# A minibinder against peptide deformylase

The target was peptide deformylase from Gemmatimonadota.

Target sequence: MCGTRSRLPRRNTRWAGRSPRPRSVPRSGSCSITDVGPNDFLVWDDCFSFPELLVRVTRAHAVTVSYTDLKGKQRTMEAEGPMAELLQHEIDHLDGILALDRPSGVDPFAFRVEWEKLHPPEERYGPPKPREV

Starting binder: MREERERLIKKLLASAYQYAGGEASADEVEFDPEDLYAFAEAVRRGDPDATVTIRFGGRDVVISAEDVAKNRVLFRLVRLMARYLEQ

Modelled complex:
């Protein structure tokens, strides 16, 4: 009777001890939000490193972004709704911030496949409301 | 369905392991659902000695309450997994 077998070693390793930061390029200030509109909306945001996951996050409904284009020129763009959410999400990644770092409200995590069974994609975006201060 | 929930947990665990620099697909993740649930509950109650062992790609990995406390990804995800395993 072998209780644990163990003459052949199993490779037990310890978890890394902390979450690694995403391996992003150092932030140079080449892309940043320079203005936000007066409204927020609640969104079920993607978390790219965790494609299984949606996170309930509060985002600005409208933003102005300053960025450096491919020719090295400084440009601005304005965005609202889903595009504003996307830009805020991408700028957070430049700062090493994931959607799971910004949960909002009660029960802010869902498995994508379970959520998608119950909701059409447009329900990812709540209505804009004045920002709470 | 318990089997579908376990598949979702395997996918989530694989993503967390990959984020930490490990290599394993969801198909290579093995865990005992009761052990993982008990671990999540022990962590929630503040048991500093709680551990669970999960297999990733032929490697048995021990996750401790300390690991959860120090790792923002594990901290966030353990509650989601526990909720899915409760049933």
């Amino acid at each position: 009777m072998c209780g644990t077998r163990s003459r052949l070693p199993r490779r037990n390793t310890r978890w890394a001890g902390r979450s690694p930061r995403p391996r992003s390029v150092p932030r140079s200030g080449s892309c940043s939000i320079t203005d936000v509109g007066p409204n927020d909306f609640l969104v079920w945001d993607d978390c790219f490193s965790f494609p299984e996951l949606l996170v309930r996050v509060t985002r600005a409904h409208a933003v102005t972004v300053s960025y450096t284009d491919l020719k090295g020129k400084q440009r601005t763009m304005e965005a609202e709704g889903p595009m504003a959410e996307l830009l805020q999400h991408e700028i957070d990644h430049l700062d090493g911030i994931l959607a799971l770092d910004r949960p909002s409200g009660v029960d802010p995590f869902a498995f994508r496949v379970e959520w998608e069974k119950l909701h059409p994609p447009e329900e990812r975006y709540g209505p804009p409301k004045p920002r709470e201060v | 369905m318990r089997e579908e929930r376990e598949r979702l947990i395997k996918k989530l665990l694989a993503s967390a392991y990959q984020y930490a620099g490990g290599e394993a697909s969801a198909d290579e993740v093995e865990f005992d659902p009761e052990d993982l649930y008990a671990f999540a509950e022990a962590v929630r109650r503040g048991d500093p000695d709680a551990t669970v062992t999960i297999r990733f790609g032929g490697r048995d990995v021990v996750i401790s309450a300390e690991d959860v406390a120090k790792n923002r990804v594990l901290f966030r995800l353990v509650r989601l997994m526990a909720r899915y395993l409760e049933q």

All structures and outcomes here came from computation, and no affinity was measured.

## The surface around target Trp15 and Phe50

With Y19W, V61L and E66Q in place, the binder was predicted to bind worse than the starting design. In binder helix 1, Trp19 kept the tyrosine's contacts with target Pro20, Ser49 and Phe50 but lost Leu98. On binder strand 2, Leu61 spread from target Trp15 to Thr13 and Arg14, while Asp60 lost its backbone hydrogen bond to target Thr13. Neutral Gln66 gave up a salt bridge to target Arg14. Any of these changes could have contributed.

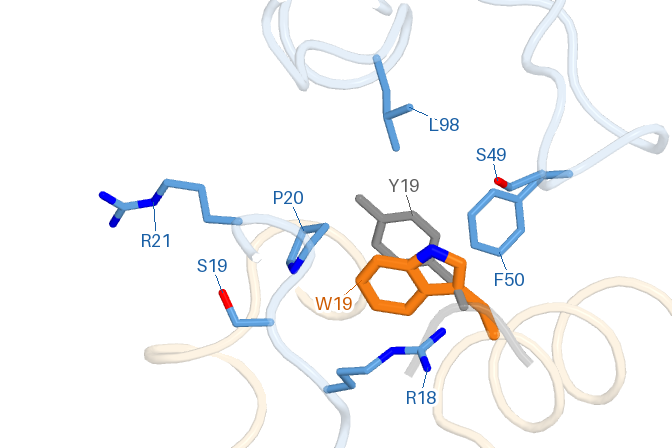
Y19W near target Pro20, Ser49, Phe50 and Leu98, with the old side chain gray, the new one orange and the target's residues blue. Each close-up shows one of several predicted models, with close polar atoms joined by dashes; only those that persist from model to model count as bonds in the text.

Y17W, D67L and L77Q: predicted binding deteriorated sharply against the working design, still the starting sequence. The mutant could not be placed reliably on the target. Binder Tyr17 and Asp67 had both lain against target Trp15, with Asp67 also pairing with Arg14, and Leu77 had met target Phe50. A polar glutamine might suit that aromatic neighbour poorly, but its effect was not separated from the others.

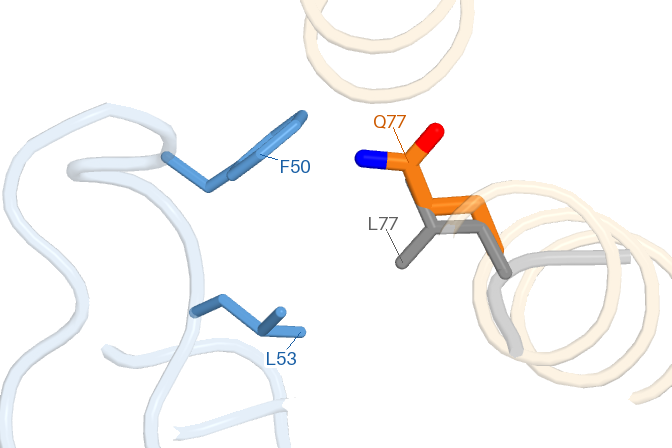
L77Q laid onto the earlier design's pose, beside target Phe50 and Leu53.

When F56Y, I63L and S64R were introduced, the predicted verdict was impairment. Binder Tyr56 added a hydrogen bond to target Trp15, and Leu63 stayed against that ring, but Arg64 lost the serine's hydrogen bond to target Arg14. The binder shifted, and backbone bonds from its strand 2 to target Thr13 and Trp15 disappeared. Placing one arginine near another may have been unfavourable, though no single substitution could be blamed.

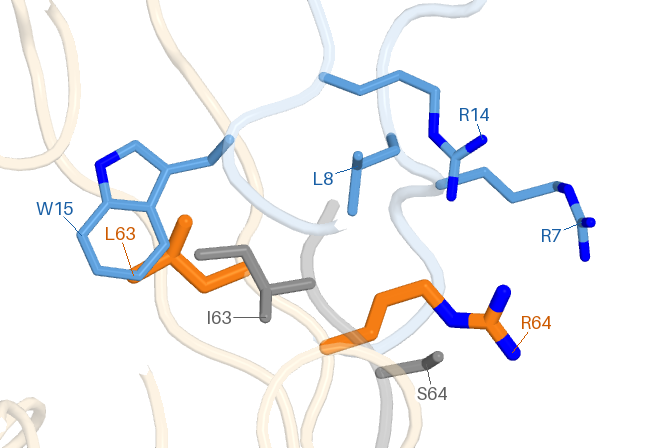
I63L and S64R with target Arg7, Leu8, Arg14 and Trp15.

## Binder helix 4 and its neighbours

Consider A16P, R83Y and Y84F. Together they were predicted to hurt binding badly, and no dependable complex emerged. Binder Ala16 had only grazed target Trp15 and Phe50, but proline lacks the amide hydrogen a helix needs and could have distorted helix 1. In helix 4, Tyr83 could not reproduce the arginine's salt bridge to target Asp107, and Phe84 removed a hydroxyl near target Phe111 and Glu114.

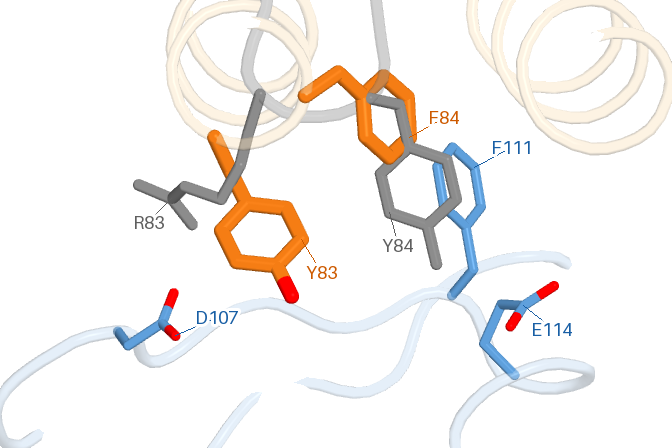
R83Y and Y84F laid onto the earlier design's pose, with target Asp107, Phe111 and Glu114.

With Y84A alone, the binder was expected to bind far worse, again without a credible placement. Binder Tyr84 had rested against target Phe111 and Glu114, and alanine's methyl group could hardly cover the same surface. This suggested that the ring was an important anchor, while leaving the value of its hydroxyl unresolved.

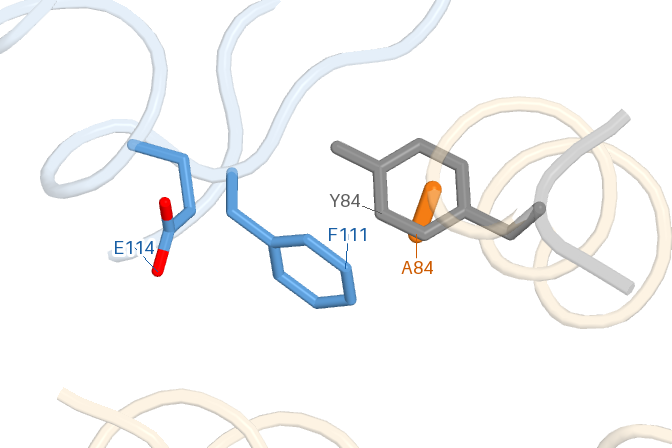
Y84A beside target Phe111 and Glu114.

V73W: predicted binding improved, and this mutant became the working design. In binder helix 4, valine had touched target Ser19 and Phe50, whereas tryptophan reached Trp15, Phe50 and Leu100. Farther along, binder Leu77 gained target Phe109, Leu80 gained Ala110, and Arg79 formed a salt bridge with Asp107. Salt bridges from binder Asp67 to target Arg14 and from binder Arg72 to target Asp101 were lost. The broad indole probably filled a hydrophobic space well enough to outweigh them.

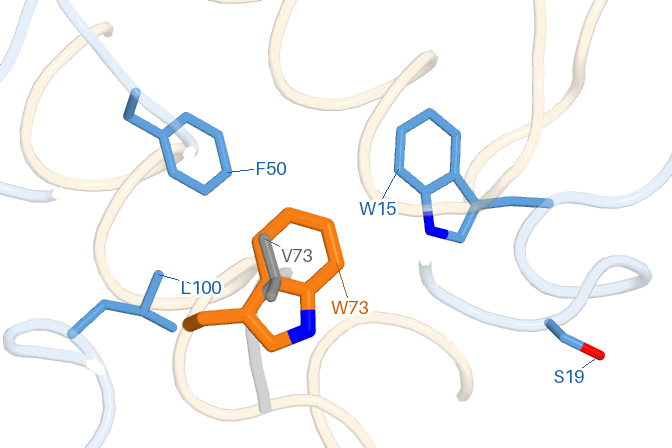
V73W among target Trp15, Ser19, Phe50 and Leu100.

Introducing A16F brought a predicted impairment. Binder Phe16 pressed against target Trp15 and Phe50, which alanine had only brushed, but the binder moved. Its Trp73 picked up target Phe109, while Tyr17 left target Trp15 and Asp60 lost its backbone bond to Thr13. With Trp73 already against the same target rings, there was probably too little room for another aromatic group.

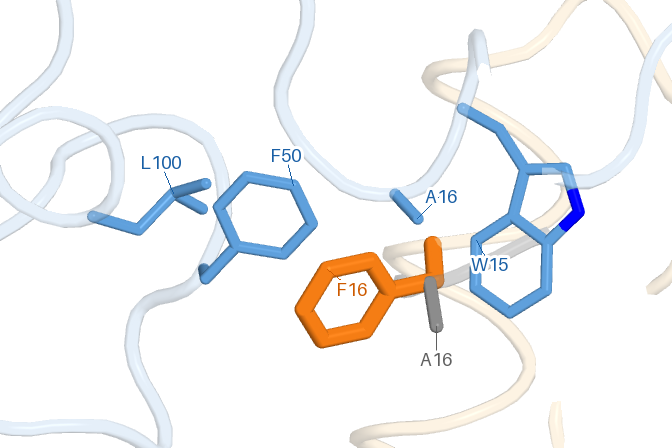
A16F with target Trp15, Ala16, Phe50 and Leu100, the old binder laid onto the new pose.

## Beside the target's N-terminal loop

Take G58N, in the loop between the binder's strands. It left predicted binding about the same. Glycine had made no lasting contact, and asparagine only skimmed target Arg10 and Arg11. Binder Arg59 and Val62 lost touch with target Thr13 and Asn12, respectively, suggesting that those contacts mattered little.

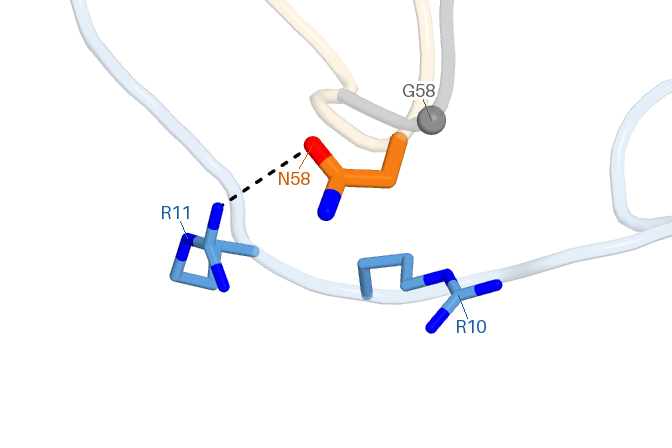
G58N near target Arg10 and Arg11.

With V62L in place, the binder was expected to bind about as well as the working design. Leucine lost the valine's contact with target Asn12 but kept the backbone hydrogen bonds to Thr13 and Trp15. Such bonds use main-chain atoms, which may explain why a similar side chain was tolerated.

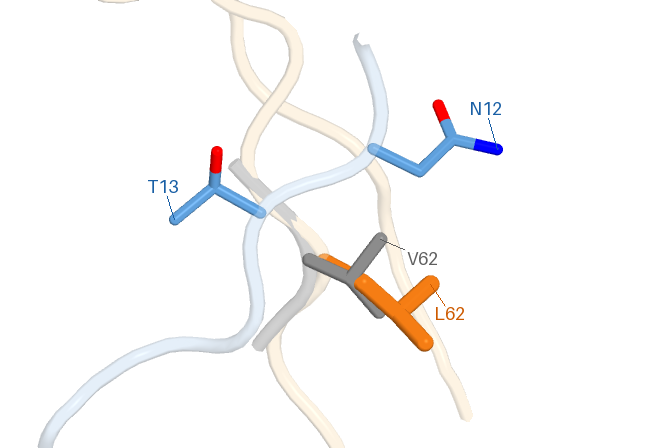
V62L alongside target Asn12 and Thr13.

D60A: predicted binding held steady. Binder Asp60 had made a backbone hydrogen bond to target Thr13, which alanine merely grazed, and binder Tyr19 gained target Leu100. Neither the charge nor that bond seemed essential, so the bond's loss in earlier mutants need not have caused their decline.

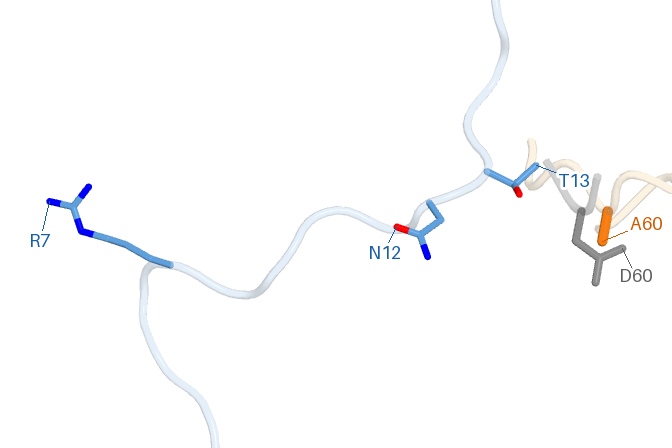
D60A with target Arg7, Asn12 and Thr13.

## Binder helix 1 and its neighbours

When Y17F was introduced, the prediction was essentially no change. Binder Phe17 lay against target Trp15 as tyrosine had, so the hydroxyl appeared dispensable. Like the previous three substitutions, it was not carried forward.

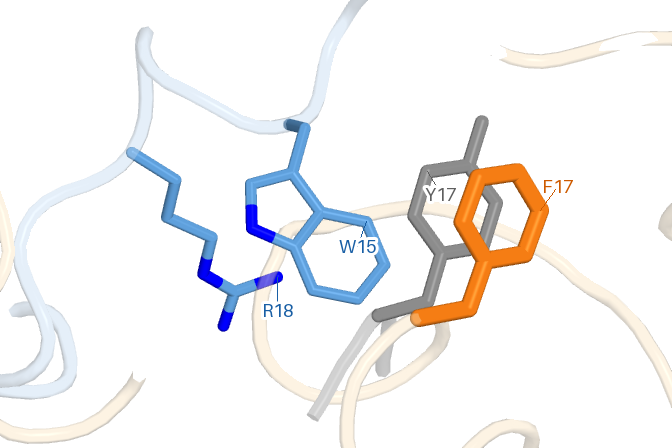
Y17F beside target Trp15 and Arg18.

Now consider Y19L. It was predicted to hurt binding. Binder Leu19 kept target Ser49 and Phe50 but lost Leu98. Binder Trp73 also lost target Trp15, although binder Ala16 settled against Phe50. Tyrosine's shape probably suited this spot: the earlier tryptophan had also missed Leu98, albeit alongside other substitutions.

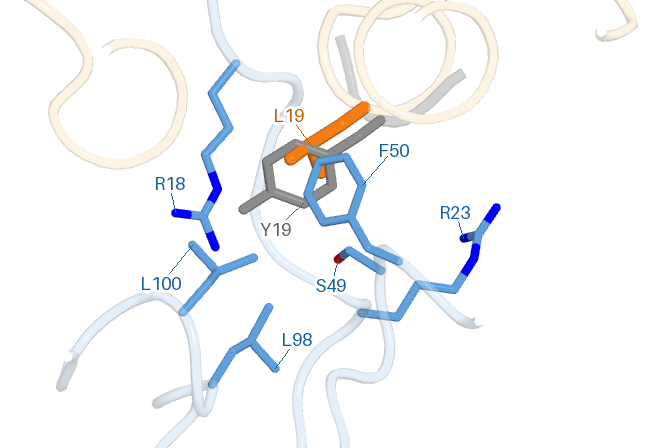
Y19L with target Ser49, Phe50, Leu98 and Leu100.

With Q18R, A20L and V62T in place, the binder was predicted to bind far worse, and its position on the target was uncertain. Binder Gln18 had made no persistent contact, Ala20 had touched target Trp15, and Val62 had paired with the backbone of target Thr13 and Trp15. The substitutions added positive charge near an arginine-rich loop, bulk beside Trp15 and polarity to strand 2, but the contacts did not reveal which mattered.

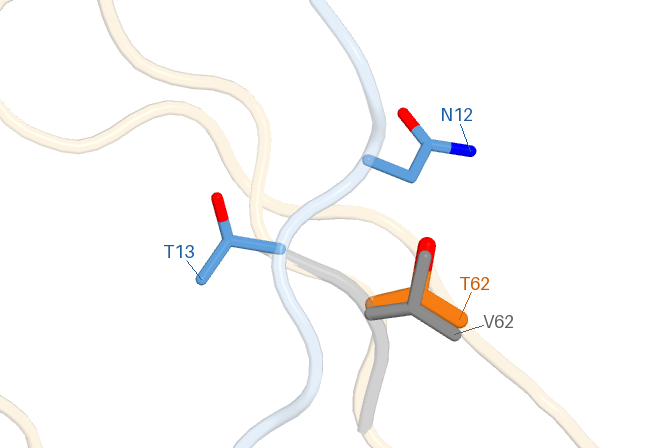
V62T laid onto the earlier design's pose, next to target Asn12 and Thr13.

## Along the target's Phe109–Phe111 strand

L8Q: predicted binding improved, and the substitution joined V73W in the working design. Binder Gln8 lay against target Phe111 and Val113 just as leucine had, while binder Leu12 lost target Leu53. The contacts did not explain the gain. Glutamine may suit a partly exposed position, where its methylenes can touch the target and its amide can stay in water.

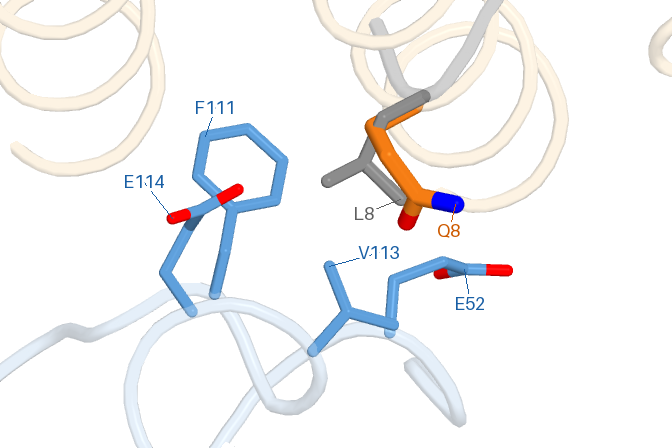
L8Q near target Glu52, Phe111, Val113 and Glu114.

When A20L, V61F and R76Y were introduced, the predicted verdict was improvement, and all three were carried forward. Binder Leu20 kept target Trp15 and reached Arg18, while Phe61 exchanged Trp15 for Thr13. Tyr76 met target Pro103, Pro108 and Phe109 as arginine had, now with a flat ring that may fit prolines well. Binder Leu12 regained target Leu53 and Ala16 closed on Phe50, while Tyr17 left Trp15. The credit could not be divided, but A20L, present in an earlier poor mutant, was evidently tolerated in this company.

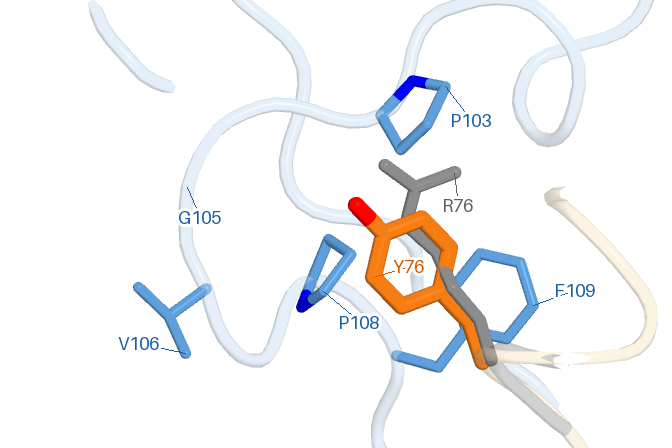
R76Y with target Pro103, Gly105, Val106, Pro108 and Phe109.

Take L12N. It was predicted to hurt binding severely, leaving no trustworthy model of the complex. Binder Leu12 had sat among target Phe50, Leu53 and Phe111. Burying asparagine there would probably strip water from its amide without supplying hydrogen-bond partners. One helical turn thus separated position 8, which accepted an amide, from a position that seemed to need a hydrophobic side chain.

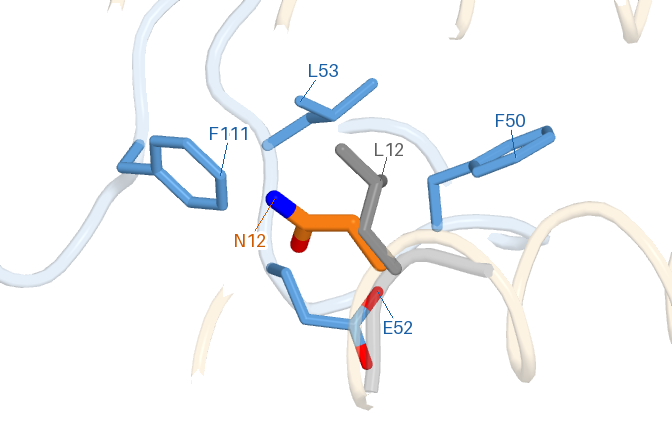
L12N laid onto the earlier design's pose, among target Phe50, Glu52, Leu53 and Phe111.

## The whole interface

The best design carried L8Q, A20L, V61F, V73W and R76Y. It had a confidently modelled interface and was predicted to bind far better than the start.

Final binder: MREERERQIKKLLASAYQYLGGEASADEVEFDPEDLYAFAEAVRRGDPDATVTIRFGGRDFVISAEDVAKNRWLFYLVRLMARYLEQ

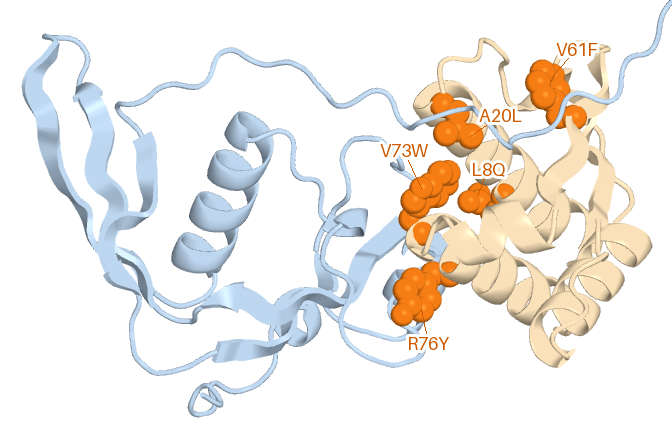
The final complex, with the target pale blue, the binder pale orange and side chains that differ from the start as orange spheres.

The predictions favoured hydrophobic coverage of target Trp15, Phe50, Leu53, Leu100, Phe109 and Phe111, largely from binder helices 1 and 4. Single substitutions supported leucine at binder position 12, tyrosine at 19 and 84, tryptophan at 73, a small residue at 16 and glutamine at 8. Leu20, Phe61 and Tyr76 were favoured as a group.

Other support came only from the modelled contacts. Binder Leu77 and Leu80 extended the hydrophobic face, and Phe56, Ile63 and Leu74 surrounded target Trp15. Binder Ser15 and Tyr84 hydrogen-bonded to target Glu52 and Glu114, respectively, while binder Arg79 and Arg83 paired with target Asp107.

Binder positions 17, 58, 60 and 62 tolerated the single substitutions tried. The predictions argued against a polar residue at 12, a bulky ring at 16, and trimming the tyrosines at 19 or 84.